The target was pre-mRNA-splicing factor 38 from Protostomia.

Target sequence: MMATEEMPKEQQENVAEQHQNSFAIQPYSRAKQSNTLYYWGSKETMNLNHLVLENILQSPYFKNTLFQLKTYHEVIDEIFYNVQHLEPWEKGTRRTTGQTGMCGGVRGVGAGGVVSSAYCLLYKLFTLKLTRKQVTGLLNHADSCYIRGLGFMYVRYCLHPHTFWDWYEPYLDDDEEVDPKAGGGDAMTIGQMVKLLLTKLEWYCTLFPRIPVPIQFADDVASPRENLERIYPEEK

Starting binder sequence: MEKPEDMSEEEWELAKEYLEVLRAQYAEAAERGELSPELAATAINDPEATEKFLFGLARLFARMALEKRQ

Predicted starting complex, target first:
């Protein structure tokens, strides 16, 4: 696969191609490369669970500290100093309110809590409307696996799923360590994290935006049909 | 679709089986309104992009399944 290298300079980041297609700036997955990204879904919510978004928007951290940050580099610095996990909620702060059939329980949807710095910063990056070069810089960041981790989550939440393979495939065997769990205990490689982003709907008590049904392998499954039917039967 | 050069015959055969099931699941999700409007529109307007995505998942699942057989 050959991508063009003609990316615009960063100071002209808001120049966007205008097309009649309401869903795509680049309807083809290759052939034309630009510094703009193929965003997807809601322009307002980052496709977040509504409770997570509500808690971000009401967070004093987001409203007071992060609202003042104006540039990509300021946000990167904040991530470097203040992100130590990638969960949506701070450890031990989830609430179980509204459990009478409203939450899916086993789908990782929480009732609320203290929203993490990671998710506040992820949403802040979304409000800046990153360019291709900026997202690439997150994924390849030399100094922090958490900057890289948020970059991969930015792709998963914000960009159109048909671009996921091109974004993620180069990292499937990346051995740098990251621990997404608040308080530690889930150390994994970047490659392992990327596999989770591609194959799981659930992420630490929240759900990613819906794409094809995620598949988990059972130890004794012998065929693709059996594996897909046992792990994620069709929901209603 | 042609087998990629970097894929073994065993991986290729298994990936094709996963792809077939993923195509069916994606089509059912579209029929039930479980895909976002943007994904549903992409499946109609750019089916090659949808296929590329599903094949990427299929080869990942095939690789993971073969690793588990070890």
């Amino acid at each position: 696969m050959m991508a063009t290298e003609e990316m615009p300079k960063e100071q002209q980041e808001n120049v966007a191609e205008q097309h009649q297609n309401s869903f795509a700036i680049q309807p083809y997955s290759r052939a034309k490369q630009s510094n703009t990204l193929y965003y997807w879904g809601s322009k307002e919510t980052m496709n977040l669970n509504h409770l997570v978004l509500e808690n971000i928007l009401q967070s004093p951290y987001f409203k007071n500290t992060l609202f003042q940050l104006k540039t990509y580099h300021e946000v990167i610095d904040e991530i470097f100093y203040n992100v130590q996990h990638l969960e949506p909620w701070e450890k031990g702060t989830r609430r179980t309110t509204g459990q009478t059939g409203m939450c899916g329980g086993v789908r990782g949807v929480g009732a609320g809590g203290v929203v993490s710095s990671a998710y506040c910063l992820l949403y802040k990056l979304f409000t800046l409307k990153l360019t291709r070069k900026q997202v690439t810089g997150l994924l390849n960041h030399a100094d922090s696996c958490y900057i890289r981790g948020l970059g991969f989550m930015y792709v998963r939440y914000c960009l159109h799923p048909h671009t996921f393979w091109d974004w993620y495939e180069p990292y499937l065997d990346d051995d740098e360590e990251v621990d997404p769990k608040a308080g530690g205990g889930d150390a994994m490689t970047i490659g392992q994290m990327v596999k989770l982003l591609l194959t799981k709907l659930e992420w630490y008590c929240t759900l990613f935006p819906r794409i094809p049904v995620p598949i988990q392998f059972a130890d004794d499954v012998a065929s693709p049909r059996e594996n897909l039917e046992r792990i994620y039967p069709e929901e209603k | 679709m042609e087998k990629p050069e970097d894929m073994s015959e065993e991986e290729w055969e298994l990936a094709k089986e996963y792809l077939e099931v993923l195509r069916a699941q994606y089509a059912e999700a579209a029929e039930r309104g479980e895909l976002s409007p943007e994904l549903a529109a992409t499946a109609i307007n750019d089916p090659e992009a949808t296929e590329k995505f599903l094949f990427g998942l299929a080869r990942l699942f095939a690789r993971m399944a073969l690793e588990k057989r070890q």

All structures and outcomes here are computational predictions, untested by experiment.

The first trial applied Leu39Ser+Gly56Leu to the starting minibinder, and the variant was predicted to bind far worse. Binder Leu39, in helix 2, had grazed target Trp40 and His160, while Gly56, in helix 3, had lain just within reach of target Trp165. The variant could not be placed reliably on the target, so its contacts offered no explanation. The starting design remained the parent, the running best on which each trial was built.

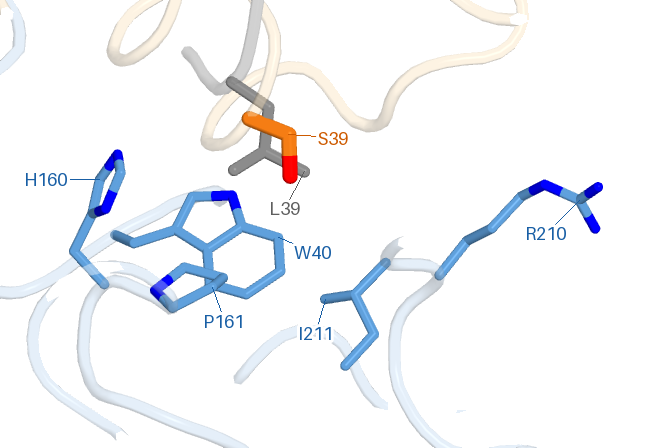
Leu39Ser laid onto the parent's pose, with the old side chain gray, the new one orange and target residues, including Trp40 and His160, blue. Throughout, dashed lines are the polar contacts of just the one model drawn; the text goes by what most predictions agree on, which may be fewer bonds.

Ser36Phe+Asp46Met left predicted binding about the same. Both binder loop positions went from glancing contact to closer packing, Phe36 against target Trp40 and Met46 against target Gln26 and Tyr28, while binder Ala65 lost target Phe217. The extra hydrophobic contact brought no net benefit, and neither edit was kept.

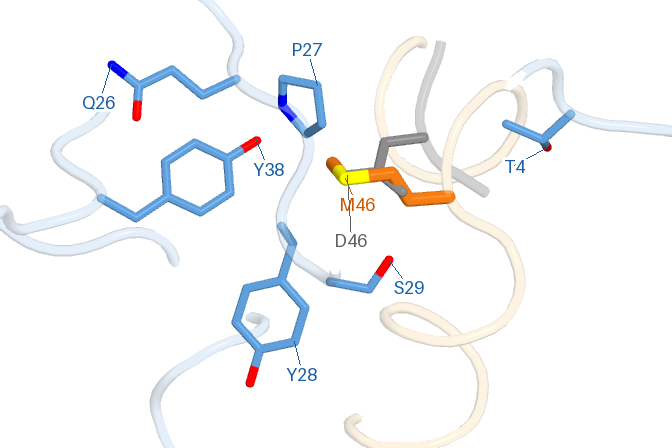
Asp46Met beside target Gln26, Pro27 and Tyr28.

With Leu39Asp+Leu57Trp, the design was predicted to bind worse. Binder Asp39 formed a hydrogen bond to target His160. Binder Leu57 had only brushed target Trp165 and Leu198, whereas tryptophan pressed against target Phe164, Leu198, Ile211 and Ile215, and the binder shifted. The bulky ring, the new charge or both may have been responsible, and the pair was dropped.

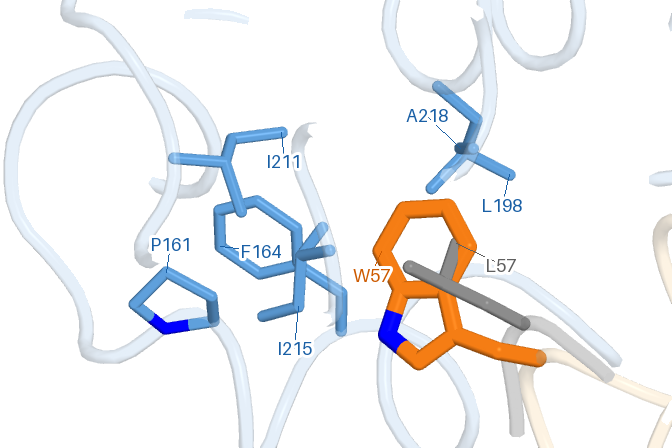
Leu57Trp among target Phe164, Leu198, Ile211 and Ile215.

Next came Gly56Leu alone, which was predicted to bind worse and was discarded. The leucine reached target Phe164, Trp165 and Leu198, but the binder moved. Despite some new contacts, it lost the salt bridge from its Lys52 to target Asp166, and the packing of its Arg59 and Phe61 against target Trp165 and Phe217, respectively. Glycine probably let helix 3 sit close to the target. The larger loss in the first trial suggested that Leu39Ser had done harm of its own.

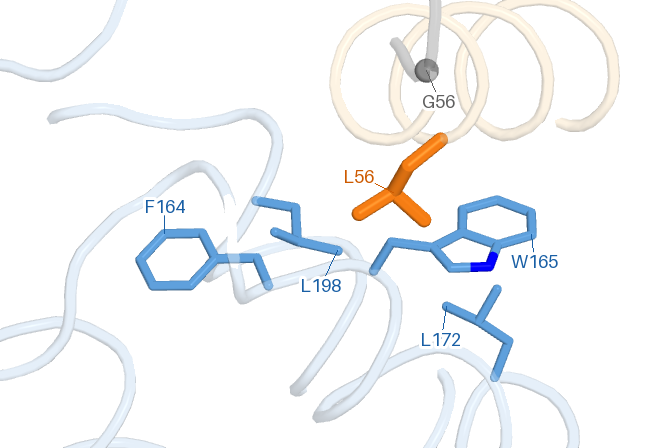
Gly56Leu near target Phe164, Trp165 and Leu198.

Gln25Thr+Leu57Met was predicted to bind better and became the parent. In binder helix 1, Gln25 had skimmed target Leu228 and Tyr232, whereas threonine settled against target Pro214 and Tyr232. Binder Met57 nestled against target Leu198 and Val213. A compact threonine and a flexible methionine plausibly suited these largely nonpolar surfaces, although their contributions could not be separated.

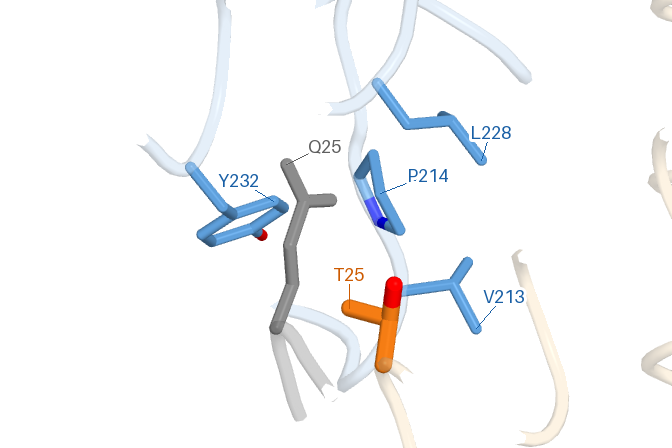
Gln25Thr with target Pro214, Leu228 and Tyr232.

The prediction for Thr42Asn+Ala65Ile was worse binding, so the parent stood. Binder Asn42 kept threonine's hydrogen bond to target His160 and contact with His162, and added a hydrogen bond to target Tyr38. Binder Ile65 met target Phe217 more fully than alanine had. These apparent gains did not explain the result.

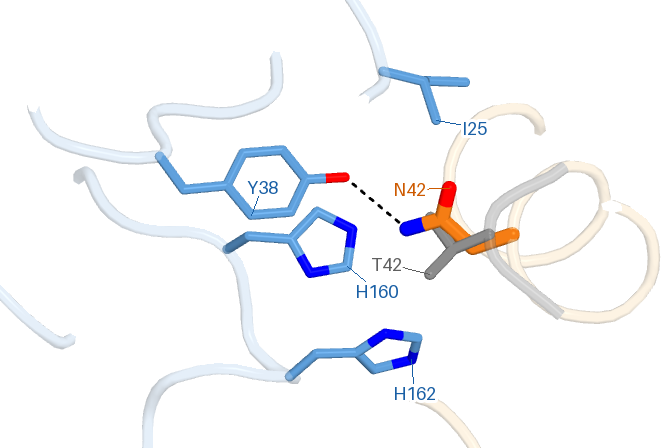
Thr42Asn near target Tyr38, His160 and His162.

Lys68Arg made little difference to predicted binding and was not kept. The binder's arginine still lay against target Asp219 but lacked lysine's salt bridge to it. Elsewhere, binder Ala41 gained target Ile25 and binder Thr25 lost target Tyr232. The salt bridge near the end of helix 3 therefore seemed dispensable.

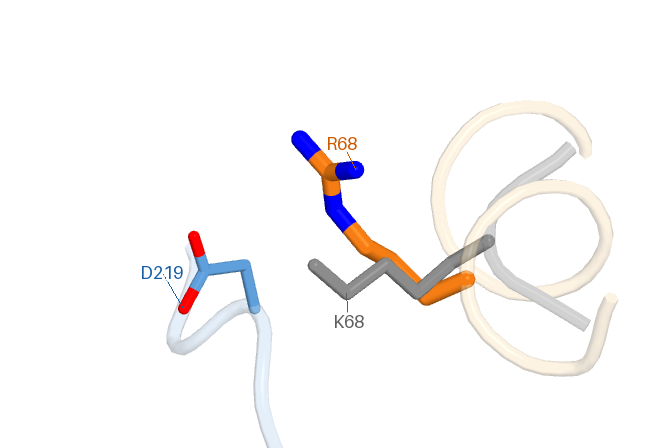
Lys68Arg beside target Asp219.

The variant carrying Pro37Val+Met57Lys was predicted to bind far worse and was set aside. No dependable binding arrangement emerged. In the parent, binder Pro37 had no lasting contact with the target, while Met57 lay against target Leu198 and Val213. Burying a charge in that hydrophobic patch was the likelier cause, though replacing the proline might also have disturbed helix 2.

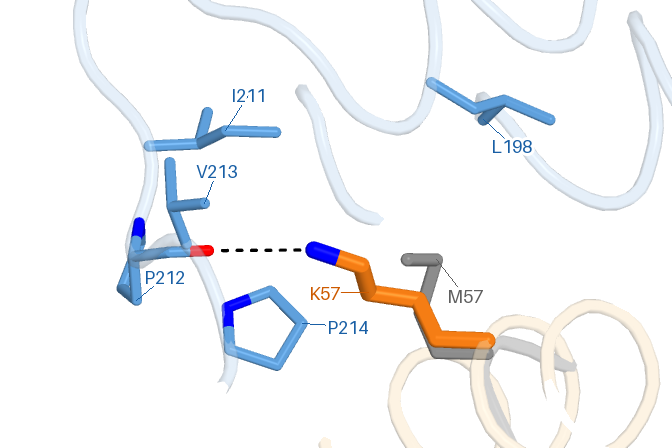
Met57Lys with target Leu198, Ile211 and Val213.

After Glu48Gln, predicted binding was essentially unchanged. Neither side chain at this binder helix 3 position engaged the target consistently, which probably explained why removing the charge mattered little. Binder Thr25 again lost target Tyr232, and the parent was retained.

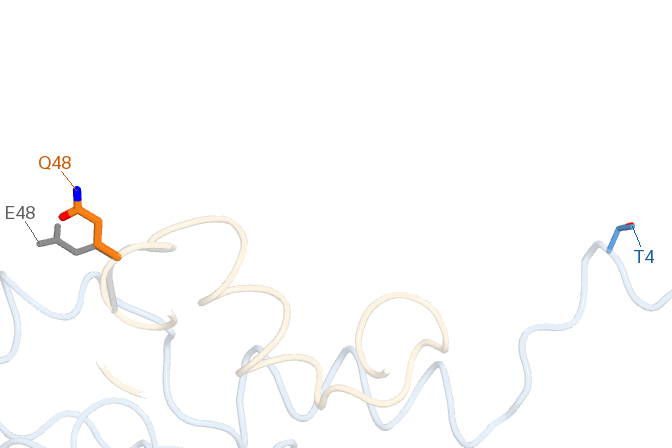
Glu48Gln with target Thr4.

Pro37Gln+Arg63Tyr gave a design predicted to bind worse, and it was not carried forward. Binder position 37 still made no stable contact. In helix 3, binder Arg63 had rested against target Leu172 and formed a salt bridge with target Asp173. Tyrosine instead hydrogen-bonded to that aspartate and leaned on target Lys195. Trading a charge pair for a neutral hydrogen bond may have caused the loss, but the edit was not tested alone.

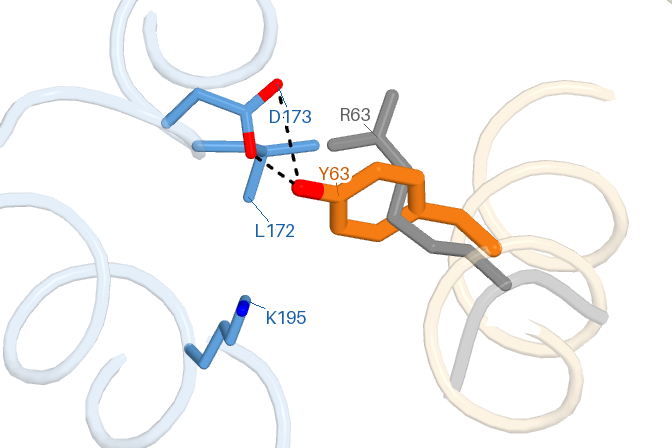
Arg63Tyr near target Leu172, Asp173 and Lys195.

For Leu39Asp+Leu60Phe, binding was predicted to be far worse, and the parent stayed. Binder Leu39 had been tucked against target Trp40, Pro161 and Pro212, of which aspartate retained only Pro212. Binder Phe60 added target Trp165, Lys195 and Thr199 to leucine's contacts with Leu172 and Leu198, and the binder changed position. Every variant replacing Leu39 had lost ground, suggesting a need for a nonpolar side chain there, although crowding by Phe60 could have contributed.

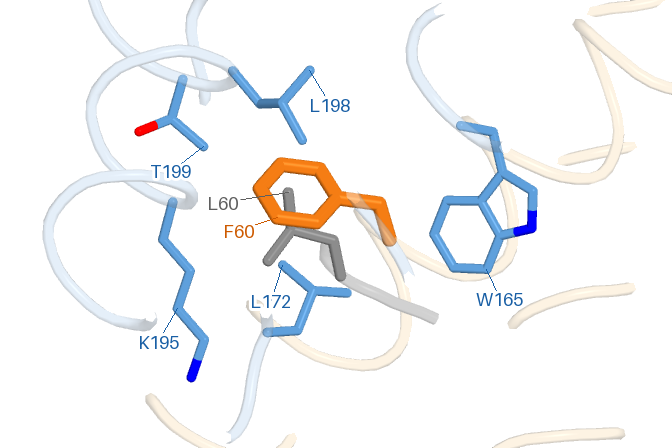
Leu60Phe among target Trp165, Leu172, Lys195, Leu198 and Thr199.

Leu22Ile+Pro37Gln was predicted to bind about as well as the parent and was not adopted. Binder Ile22 gave up leucine's contact with target Leu228, and Gln37 only just reached target Ile25. Binder Tyr26 gained a hydrogen bond to target His162, while binder Phe53 lost target Pro212, so the changes may have balanced. The tolerance of Gln37 here also pointed toward Arg63Tyr as the earlier liability.

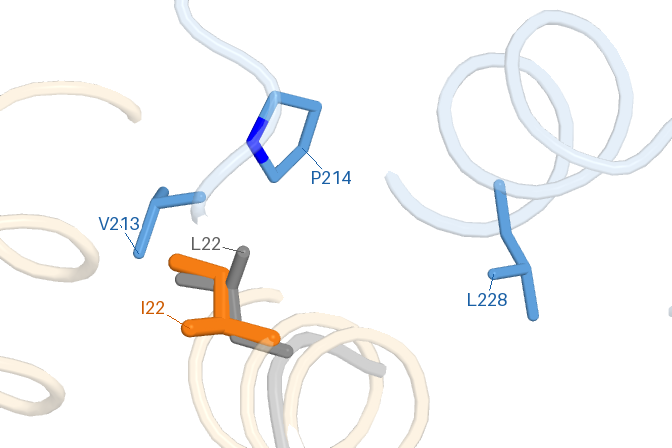
Leu22Ile beside target Val213, Pro214 and Leu228.

The following trial, Tyr18Glu+Thr25Asp, was predicted to bind far worse and was discarded. Binder Tyr18 had covered target Phe217 and Pro224 and hydrogen-bonded to target Asn227, while Thr25 had met target Pro214 and Tyr232. The variant's placement was too uncertain to interpret, but two carboxylates on helix 1 were probably a poor match for this mostly hydrophobic surface.

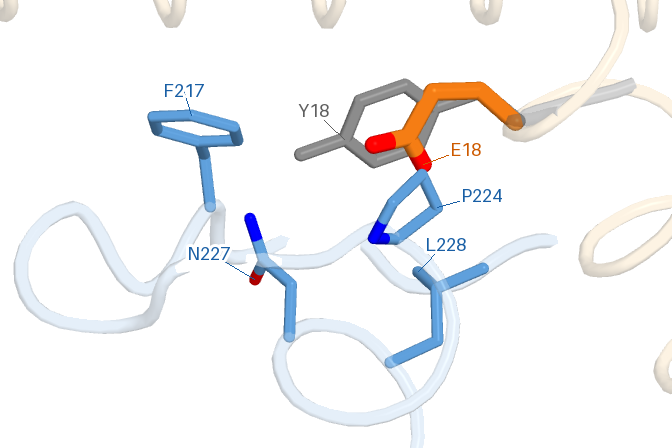
Tyr18Glu laid onto the parent's pose near target Phe217, Pro224 and Asn227.

With Tyr18Trp+Thr42Ser, the design was predicted to bind better, and it replaced the parent. Binder Trp18 kept target Phe217 and Pro224, added packing against target Val221, and exchanged the hydrogen bond to Asn227 for one to the Val221 backbone. Binder Ser42 preserved the hydrogen bond to target His160 without threonine's packing against His160 and His162. The broader ring may have covered the nonpolar surface better, but serine could also have helped.

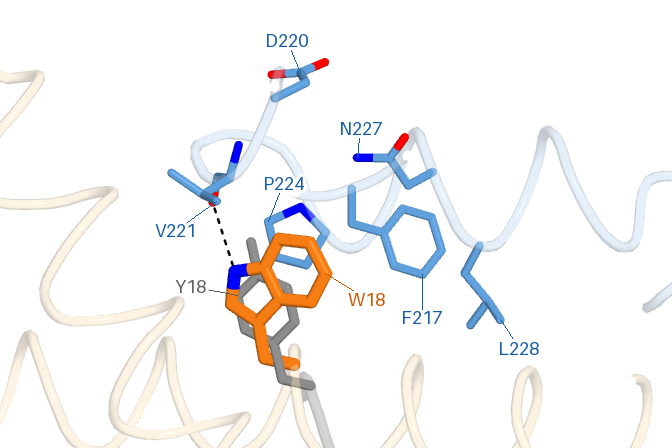
Tyr18Trp with target Phe217, Val221, Pro224 and Asn227.

Ala43Phe was predicted to bind better and was carried forward. In binder helix 2, alanine had scarcely reached target His162, whereas phenylalanine lay across target His160, Pro161 and His162. Aromatic rings pack well against histidine and proline, so filling this space was a likely source of the gain. Binder Glu34 also gained a salt bridge to target Arg210, while binder Trp18 traded target Phe217 for Pro214 and lost its backbone hydrogen bond.

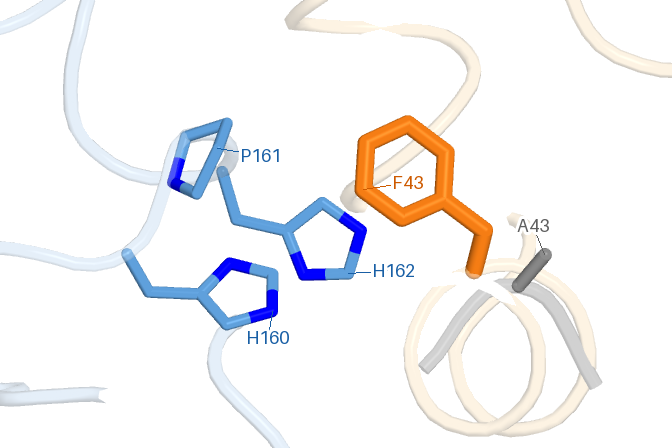
Ala43Phe beside target His160, Pro161 and His162.

Glu67Gln left predicted binding roughly where it was and was not kept. Binder Glu67 had formed a salt bridge with target Lys195, which glutamine merely grazed. This charge pair near the end of helix 3 appeared to contribute little.

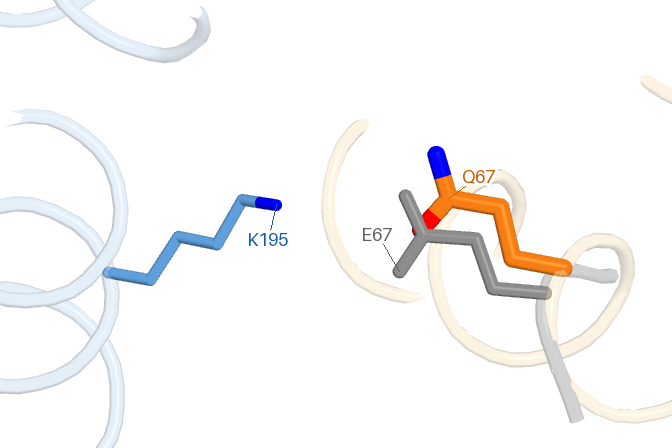
Glu67Gln beside target Lys195.

The best design overall carried Tyr18Trp+Gln25Thr+Thr42Ser+Ala43Phe+Leu57Met and was predicted to bind far better than the starting binder, with a confidently modelled interface.

Final binder sequence: MEKPEDMSEEEWELAKEWLEVLRATYAEAAERGELSPELAASFINDPEATEKFLFGMARLFARMALEKRQ

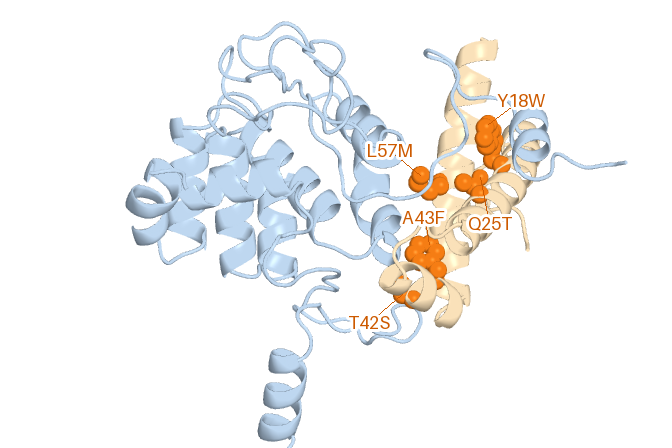
The final complex, with the target pale blue, the binder pale orange and side chains that differ from the start as orange spheres.

The predictions favored a binder that covered the target's nonpolar surfaces using all three helices. On helix 1, that meant a large aromatic at position 18 against target Pro214, Val221 and Pro224, and a compact, uncharged residue at 25 against target Pro212 and Val213. On helix 2, it meant leucine at 39 beside target Trp40, a small hydroxyl side chain at 42 bonded to target His160, and phenylalanine at 43 across target His160 to His162, the only gain traced to a single edit. On helix 3, the favored residues were glycine at 56, methionine at 57 and leucine at 60 around target Leu198, and arginine at 63 paired with target Asp173.

The predictions disfavored leucine at binder position 56 and polar replacements at 39. They also disfavored variants with charges at 18, 25 or 57, large rings at 57, 60 or 63, or asparagine at 42 with isoleucine at 65, though that evidence came from paired edits. Extra contacts alone were a poor guide, especially when they came with a shift of the binder on the target.